The target is a VOC domain-containing protein.

Target sequence: MGLTFDEICIDAHDANALGAWWSEVLGWQQHVDKDGDVVLEAPPGAGPNWLFLAVPDEKVVKNRIHLDFRPDDQQAEVDRVIGLGARHVDIGQGKQSWVVLADPEGNEFCILAPHT

Starting nanobody, numbered sequentially along the chain: QVQLVQSGGGLVQAGGSLRLSCAASVRSDIIKEMGWYRQAPGKQRELVADISNDDDPYYADSGKGRFTISRDNAKNTVYLQMNRLKPEDTAVYYCHAWVREDTTFFAWGQGTQVTVSS

Computed backbone of the complex, before any changes:
């Protein structure tokens, strides 16, 4: 008995485009399942798979759940994902060691400082 | 950790047949679904067919009525029989497995070229 953390589900206005974007950011393989949902396949040890589900809804407020990523080189990864279409976001965090970004649909995420 | 080894494929004239095989390195009882995707140049990988651990096959419209998926659990192997092949079936075919042991993960085969000449 118990719960196993199985998937992260992301509702998206354009699940194909957003899923492809995150596939390139993470370097993960993807496939489209029988329901037409986009699955990002986590490598072993990289956490759960991600599922992108098409919804008609727009994002209007800050997400209350967001994802954090630990980079090998914070500035290099920030520069790379900005070049892919992420943008900087000010959600009131102030001066911090982590960088807050938004994906192309406005979902907030953080690129943390590297492990010490 | 999971290896999928593909065989079959090659060049065939339109109207011909090919049989693809995919052998998994893990027991069939932890494979929830196994099947085939294909990718033509400049196109996204698309599902062709898969089969569940309950032997429930699924076929995409592109191959429905022409393709048959089956499995041999004793060999941990899945087969795709492709009949009445068309030039538009030309693609690299990839075996794909949905594995669930403790968590869900996926594996891909190496790819096999299928070329259908007109």
């Amino acid at each position: 008995m118990g719960l196993t953390f199985d998937e992260i589900c992301i509702d998206a206005h354009d699940a194909n485009a957003l899923g492809a974007w995150w596939s390139e950011v993470l370097g993960w393989q993807q496939h489209v399942d029988k329901d037409g949902d986009v699955v990002l396949e986590a490598p072993p040890g990289a956490g759960p798979n991600w599922l992108f589900l098409a919804v008609p809804d727009e994002k209007v407020v800050k997400n209350r759940i967001h994802l954090d990523f630990r980079p090998d080189d914070q500035q290099a990864e920030v520069d790379r994902v900005i070049g892919l279409g992420a943008r900087h976001v000010d959600i009131g965090q102030g001066k911090q060691s982590w960088v807050v970004l938004a994906d192309p649909e406005g979902n907030e995420f953080c690129i943390l400082a590297p492990h010490t | 950790q999971v290896q999928l080894v593909q065989s079959g494929g090659g060049l065939v004239q339109a109207g011909g047949s090919l049989r693809l095989s995919c052998a998994a390195s893990v027991r069939s009882d932890i494979i929830k679904e196994m099947g085939w995707y294909r990718q033509a140049p400049g196109k996204q990988r698309e599902l062709v067919a898969d089969i569940s651990n309950d032997d429930d096959p699924y076929y995409a419209d592109s191959g429905k009525g022409r393709f048959t998926i089956s499995r041999d659990n004793a060999k941990n192997t899945v087969y795709l029989q492709m009949n009445r092949l068309k030039p538009e079936d030309t693609a690299v075919y990839y075996c794909h497995a949905w594995v669930r042991e403790d968590t869900t993960f996926f594996a891909w085969g190496q790819g096999t070229q299928v070329t259908v000449s007109s």

All structures and binding outcomes here are computed, not measured.

The D50S substitution is predicted to raise affinity for the target. In the starting design, D50 in the binder's CDR2 forms a salt bridge with K34, on a target loop, whereas serine makes no lasting contact. The binder's E33 also pairs with that lysine, so a second carboxylate may be redundant and costly to desolvate. This candidate becomes the incumbent, the design on which further substitutions are made.

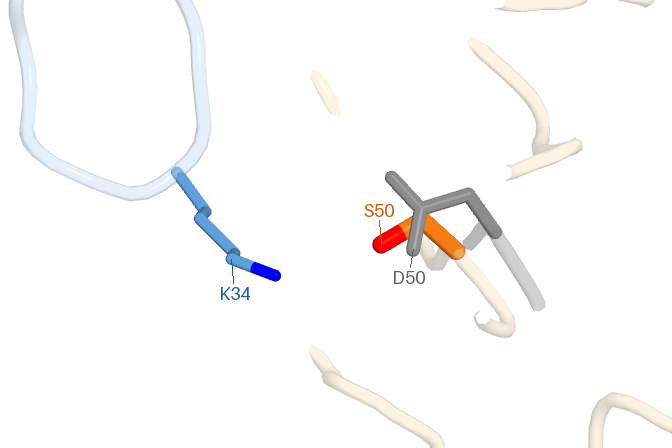
D50S beside target K34, with the old side chain gray, the new one orange and target residues blue. These views use one predicted model apiece and draw its polar contacts as dashes; the text follows the consensus of the predictions, so the two can differ.

The next candidate, F106L, is predicted to bind much more weakly than the incumbent. F106 in CDR3 rests against target strand residues H31, V39, E41 and N49, and with leucine there is no reliable bound arrangement. Leucine is still hydrophobic, so the site probably needs the broad, flat ring.

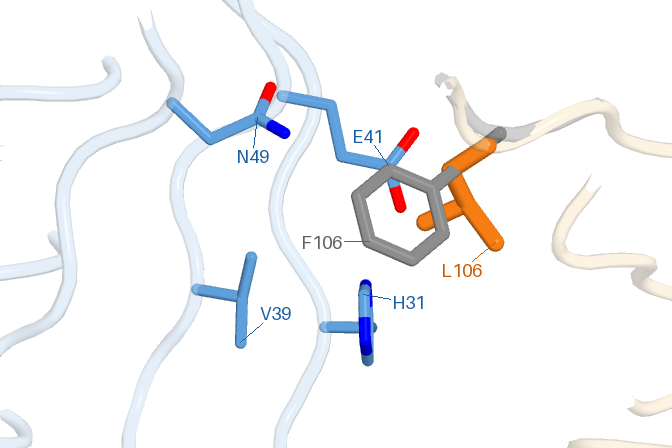
F106L overlaid on the incumbent's pose, with target H31, V39, E41 and N49.

For T104I, computed binding is far lower. The binder's T104, in CDR3, hydrogen-bonds through its backbone to target N49, and the variant cannot be placed with confidence. Isoleucine has the same backbone groups, so that bond alone does not explain the loss. Threonine's small size or its hydroxyl may matter.

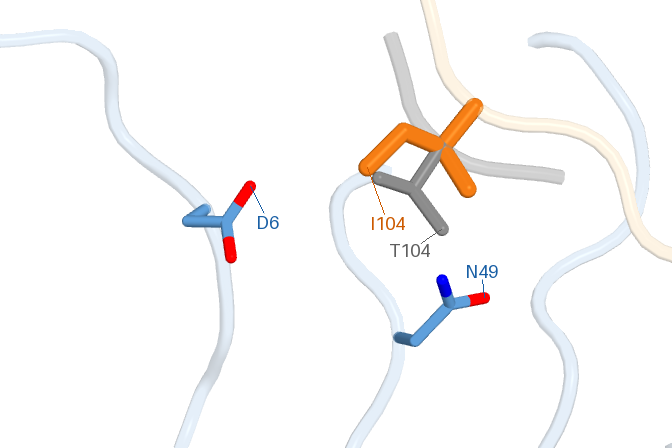
T104I overlaid on the incumbent's pose, with target D6 and N49.

In the modelled complex, T104P+F106H binds far less favorably than the incumbent and has no dependable pose. Proline restricts the backbone that bonds to target N49 and removes its amide hydrogen, while histidine puts a smaller, polar ring at position 106. Either could be responsible.

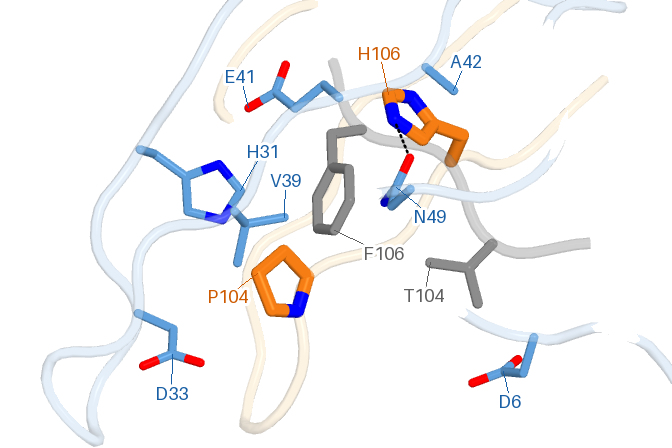
T104P+F106H with target D6, H31, D33, V39, E41, A42 and N49.

The Y58E candidate is expected to associate much less readily than the incumbent. The binder's Y58, in CDR2, lies against target K34. Glutamate could in principle pair with the lysine, yet no convincing complex emerges. A ring alongside the lysine's hydrocarbon stem seems more useful than another negative charge.

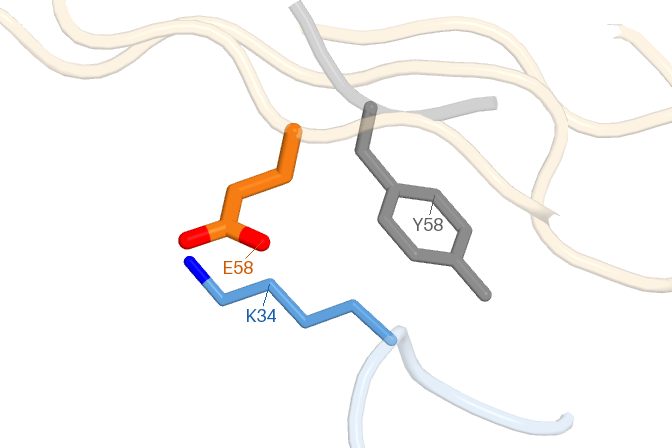
Y58E beside target K34.

Predicted binding by R100F+F106L trails the incumbent's by a wide margin, with the binder's placement uncertain. The pair removes a salt bridge from CDR3's R100 to target D6, along with the ring at 106. Since F106L is already very damaging alone, this says little about position 100.

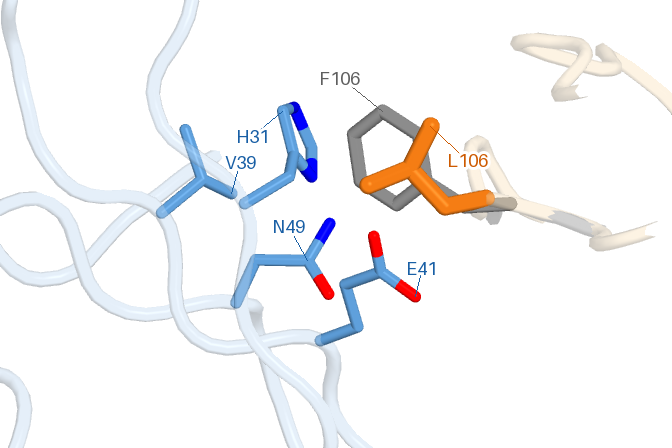
The F106L substitution of R100F+F106L, overlaid on the incumbent's pose, with target H31, V39, E41 and N49.

The T104I+F106L pair sharply reduces predicted affinity. It alters two CDR3 residues that meet target N49, and again no trustworthy pose results. Each substitution is harmful separately, and neither compensates for the other.

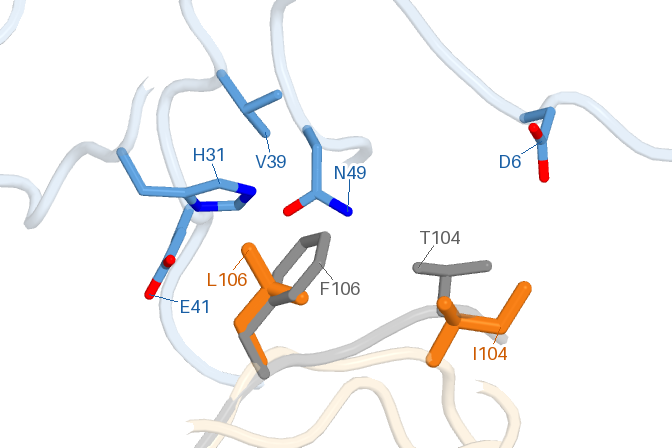
T104I+F106L overlaid on the incumbent's pose, with target D6, H31, V39, E41 and N49.

With E33W, the binder is modelled as binding much more weakly than the incumbent, without a well-defined position on the target. E33 in CDR1 supplies the remaining salt bridge to target K34, and tryptophan is both uncharged and bulky. One acidic partner for the lysine appears valuable, although crowding could also contribute.

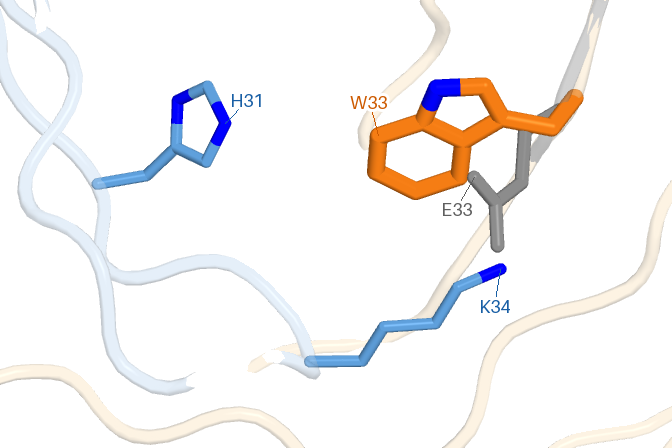
E33W overlaid on the incumbent's pose, with target H31 and K34.

For W98R, predicted binding is higher. Neither tryptophan nor arginine at this CDR3 position keeps a consistent contact with the target, so the contacts do not explain the gain. R98 joins S50 in the new incumbent.

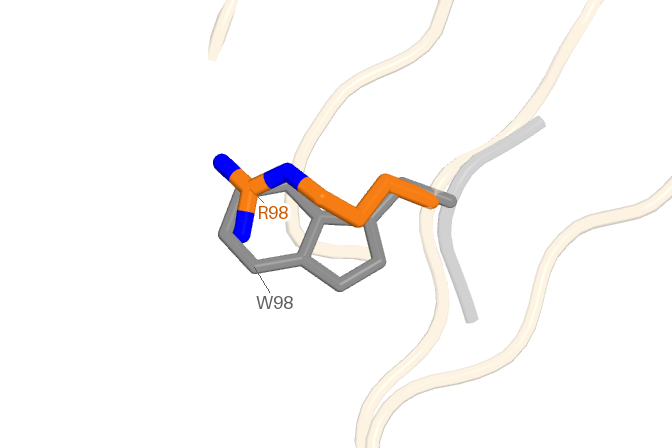
W98R, with no target residue near enough to be drawn.

In the computed complex, R100H+D102G binds far more favorably than the incumbent. Histidine gives up the salt bridge from the binder's R100 to target D6, while position 102 only grazes target T4 before and after. Glycine may let CDR3 adopt a better-fitting turn, but the two substitutions arrive together and neither can be assigned the gain. Both are carried forward.

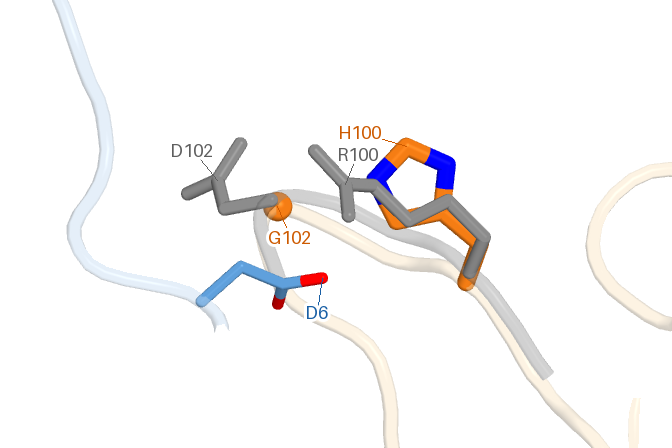
R100H+D102G near target D6.

The Y58F+G102D candidate is predicted to associate less readily than the incumbent. Phenylalanine still leans on target K34, and the restored aspartate brushes target T4 much as glycine does. These contacts do not reveal whether the cost comes from the missing hydroxyl at 58 or the loss of glycine at 102.

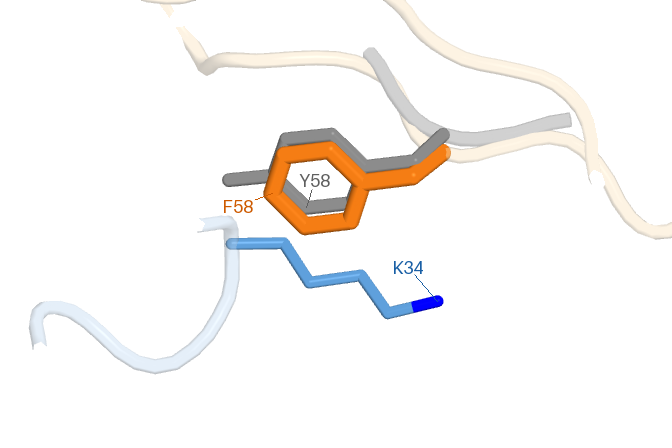
The Y58F substitution of Y58F+G102D, beside target K34.

Modelled binding by Y58R+F106W falls far short of the incumbent's, and no credible pose is found. Arginine brings a positive charge where tyrosine lay against target K34, and tryptophan may be too large for the surface that F106 covers. Their effects cannot be separated.

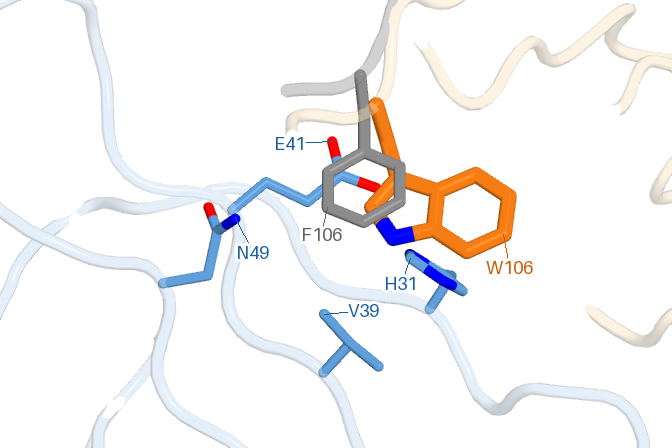
The F106W substitution of Y58R+F106W, overlaid on the incumbent's pose, with target H31, V39, E41 and N49.

The T104Y+F105L pair greatly weakens predicted affinity. In the present incumbent, the binder's T104 hydrogen-bonds to target D6 through both backbone and side chain, as well as to target N49 through its backbone. Tyrosine retains only the N49 bond, and position 105 has no persistent contact with either side chain. Losing the D6 bonds is a plausible cause, though F105L could also disturb the loop.

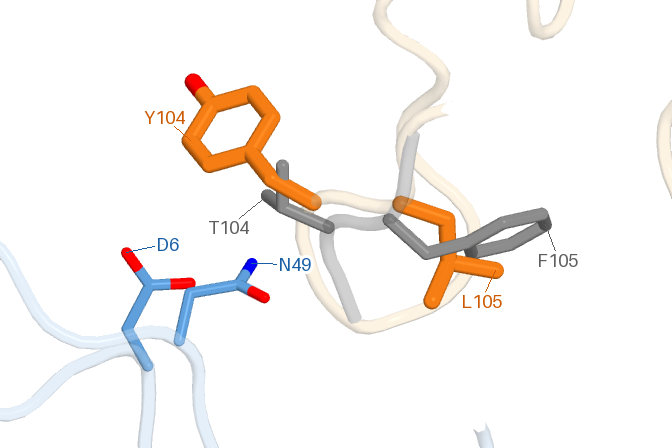
T104Y+F105L with target D6 and N49.

The T103S+F106L candidate is computed to bind much more weakly than the incumbent, with no reliable placement. T103 in CDR3 only skims target T4 and D6. The familiar loss of the F106 ring could account for the whole result, leaving serine's effect unknown.

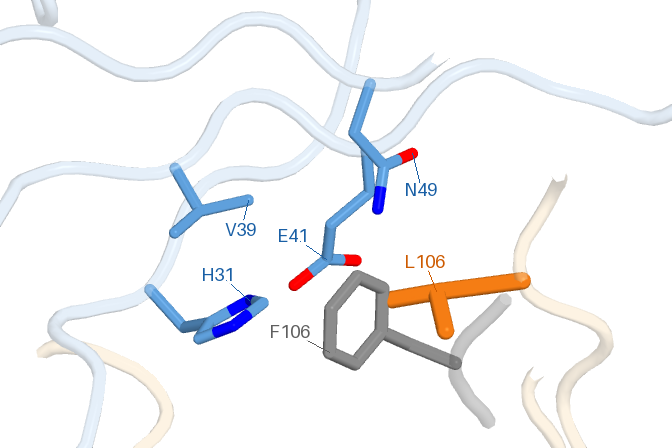
The F106L substitution of T103S+F106L, with target H31, V39, E41 and N49.

For Y58W, predicted binding holds about steady. Tryptophan lies against target K34 as tyrosine does, which supports the idea that this position needs an aromatic face. The larger ring brings no clear advantage, so the incumbent keeps Y58.

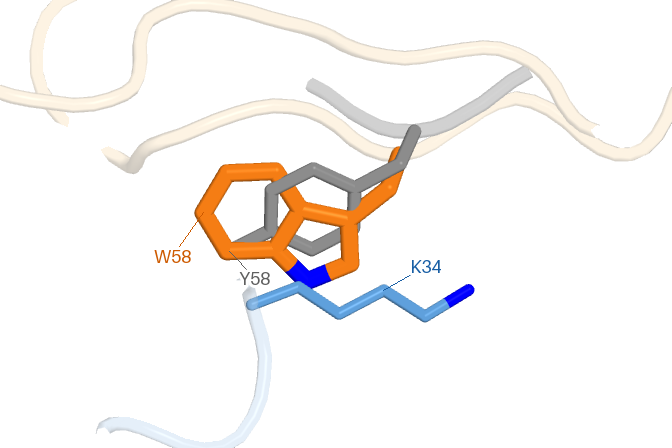
Y58W beside target K34.

In the modelled complex, H96N binds far less favorably than the incumbent. H96 in CDR3 presses against target H31 and hydrogen-bonds to target E41, and asparagine maintains neither contact. The binder also shifts, and its F106 loses touch with target N49. Histidine's combination of a ring and a hydrogen-bond donor probably helps seat the whole interface.

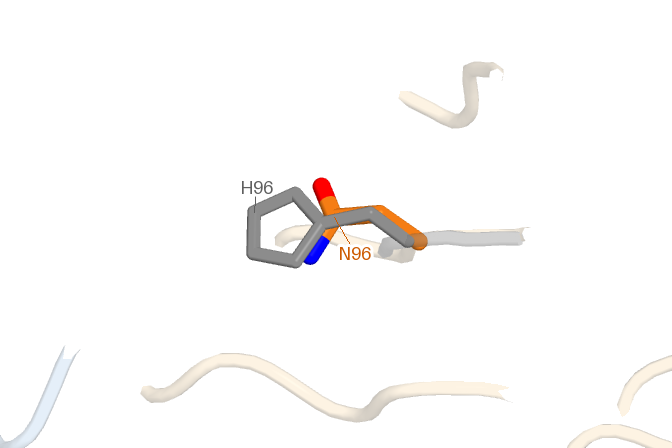
H96N with the old binder overlaid on the new pose and no target residue near enough to be drawn.

The G102S candidate is expected to associate much less readily than the incumbent, and its bound position is uncertain. The binder's G102 has only a glancing contact with target T4, too little to explain this. Glycine's backbone freedom may suit the loop, although designs with the larger aspartate here do retain a pose, so bulk alone is an unlikely cause.

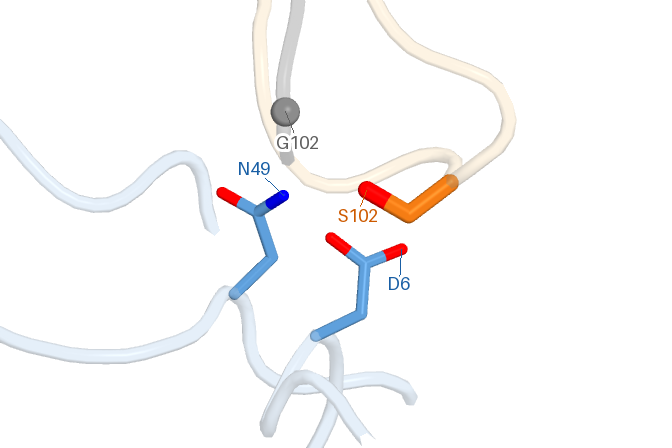
G102S overlaid on the incumbent's pose, with target D6 and N49.

Predicted binding by F106H lags far behind the incumbent's, again without a dependable complex. Histidine is aromatic, but smaller and more polar than the phenylalanine that spans target H31, V39, E41 and N49. Together with F106L, this suggests that the site needs both flatness and a nonpolar surface.

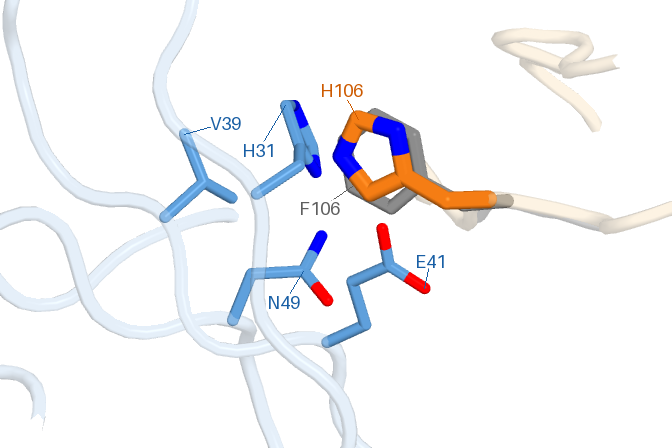
F106H overlaid on the incumbent's pose, with target H31, V39, E41 and N49.

The best design overall carries D50S+W98R+R100H+D102G. It is predicted to bind far better than the starting nanobody, and its modelled interface is of moderate confidence.

Final sequence: QVQLVQSGGGLVQAGGSLRLSCAASVRSDIIKEMGWYRQAPGKQRELVASISNDDDPYYADSGKGRFTISRDNAKNTVYLQMNRLKPEDTAVYYCHARVHEGTTFFAWGQGTQVTVSS

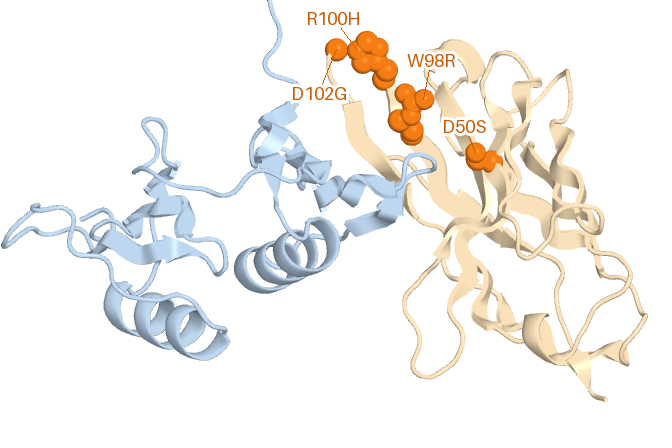
The whole final complex, with the target pale blue, the binder pale orange and side chains that differ from the start as orange spheres.

The predictions favor a binder that covers the target's strands around H31 and E41 with rings: phenylalanine at 106, also reaching target V39 and N49, and histidine at 96, hydrogen-bonding to target E41. The binder's framework residues Y37 and W108, never varied here, also contact target H31 and hydrogen-bond to the target's V32 backbone and E41, respectively. At target K34, the favored arrangement is one acidic partner, the binder's E33, with tyrosine or tryptophan at 58 and the untested framework L47 alongside. Near target D6 and N49, it is a small hydrogen-bonding threonine at 104, with glycine at 102 in the same loop.

The predictions disfavor leucine or histidine at 106, asparagine at 96, bulkier residues at 104, serine at 102, glutamate at 58 and tryptophan at 33. They also show no need to maximize salt bridges: the best design gives up those from binder positions 50 and 100, and none of its four new side chains makes a substantial contact with the target.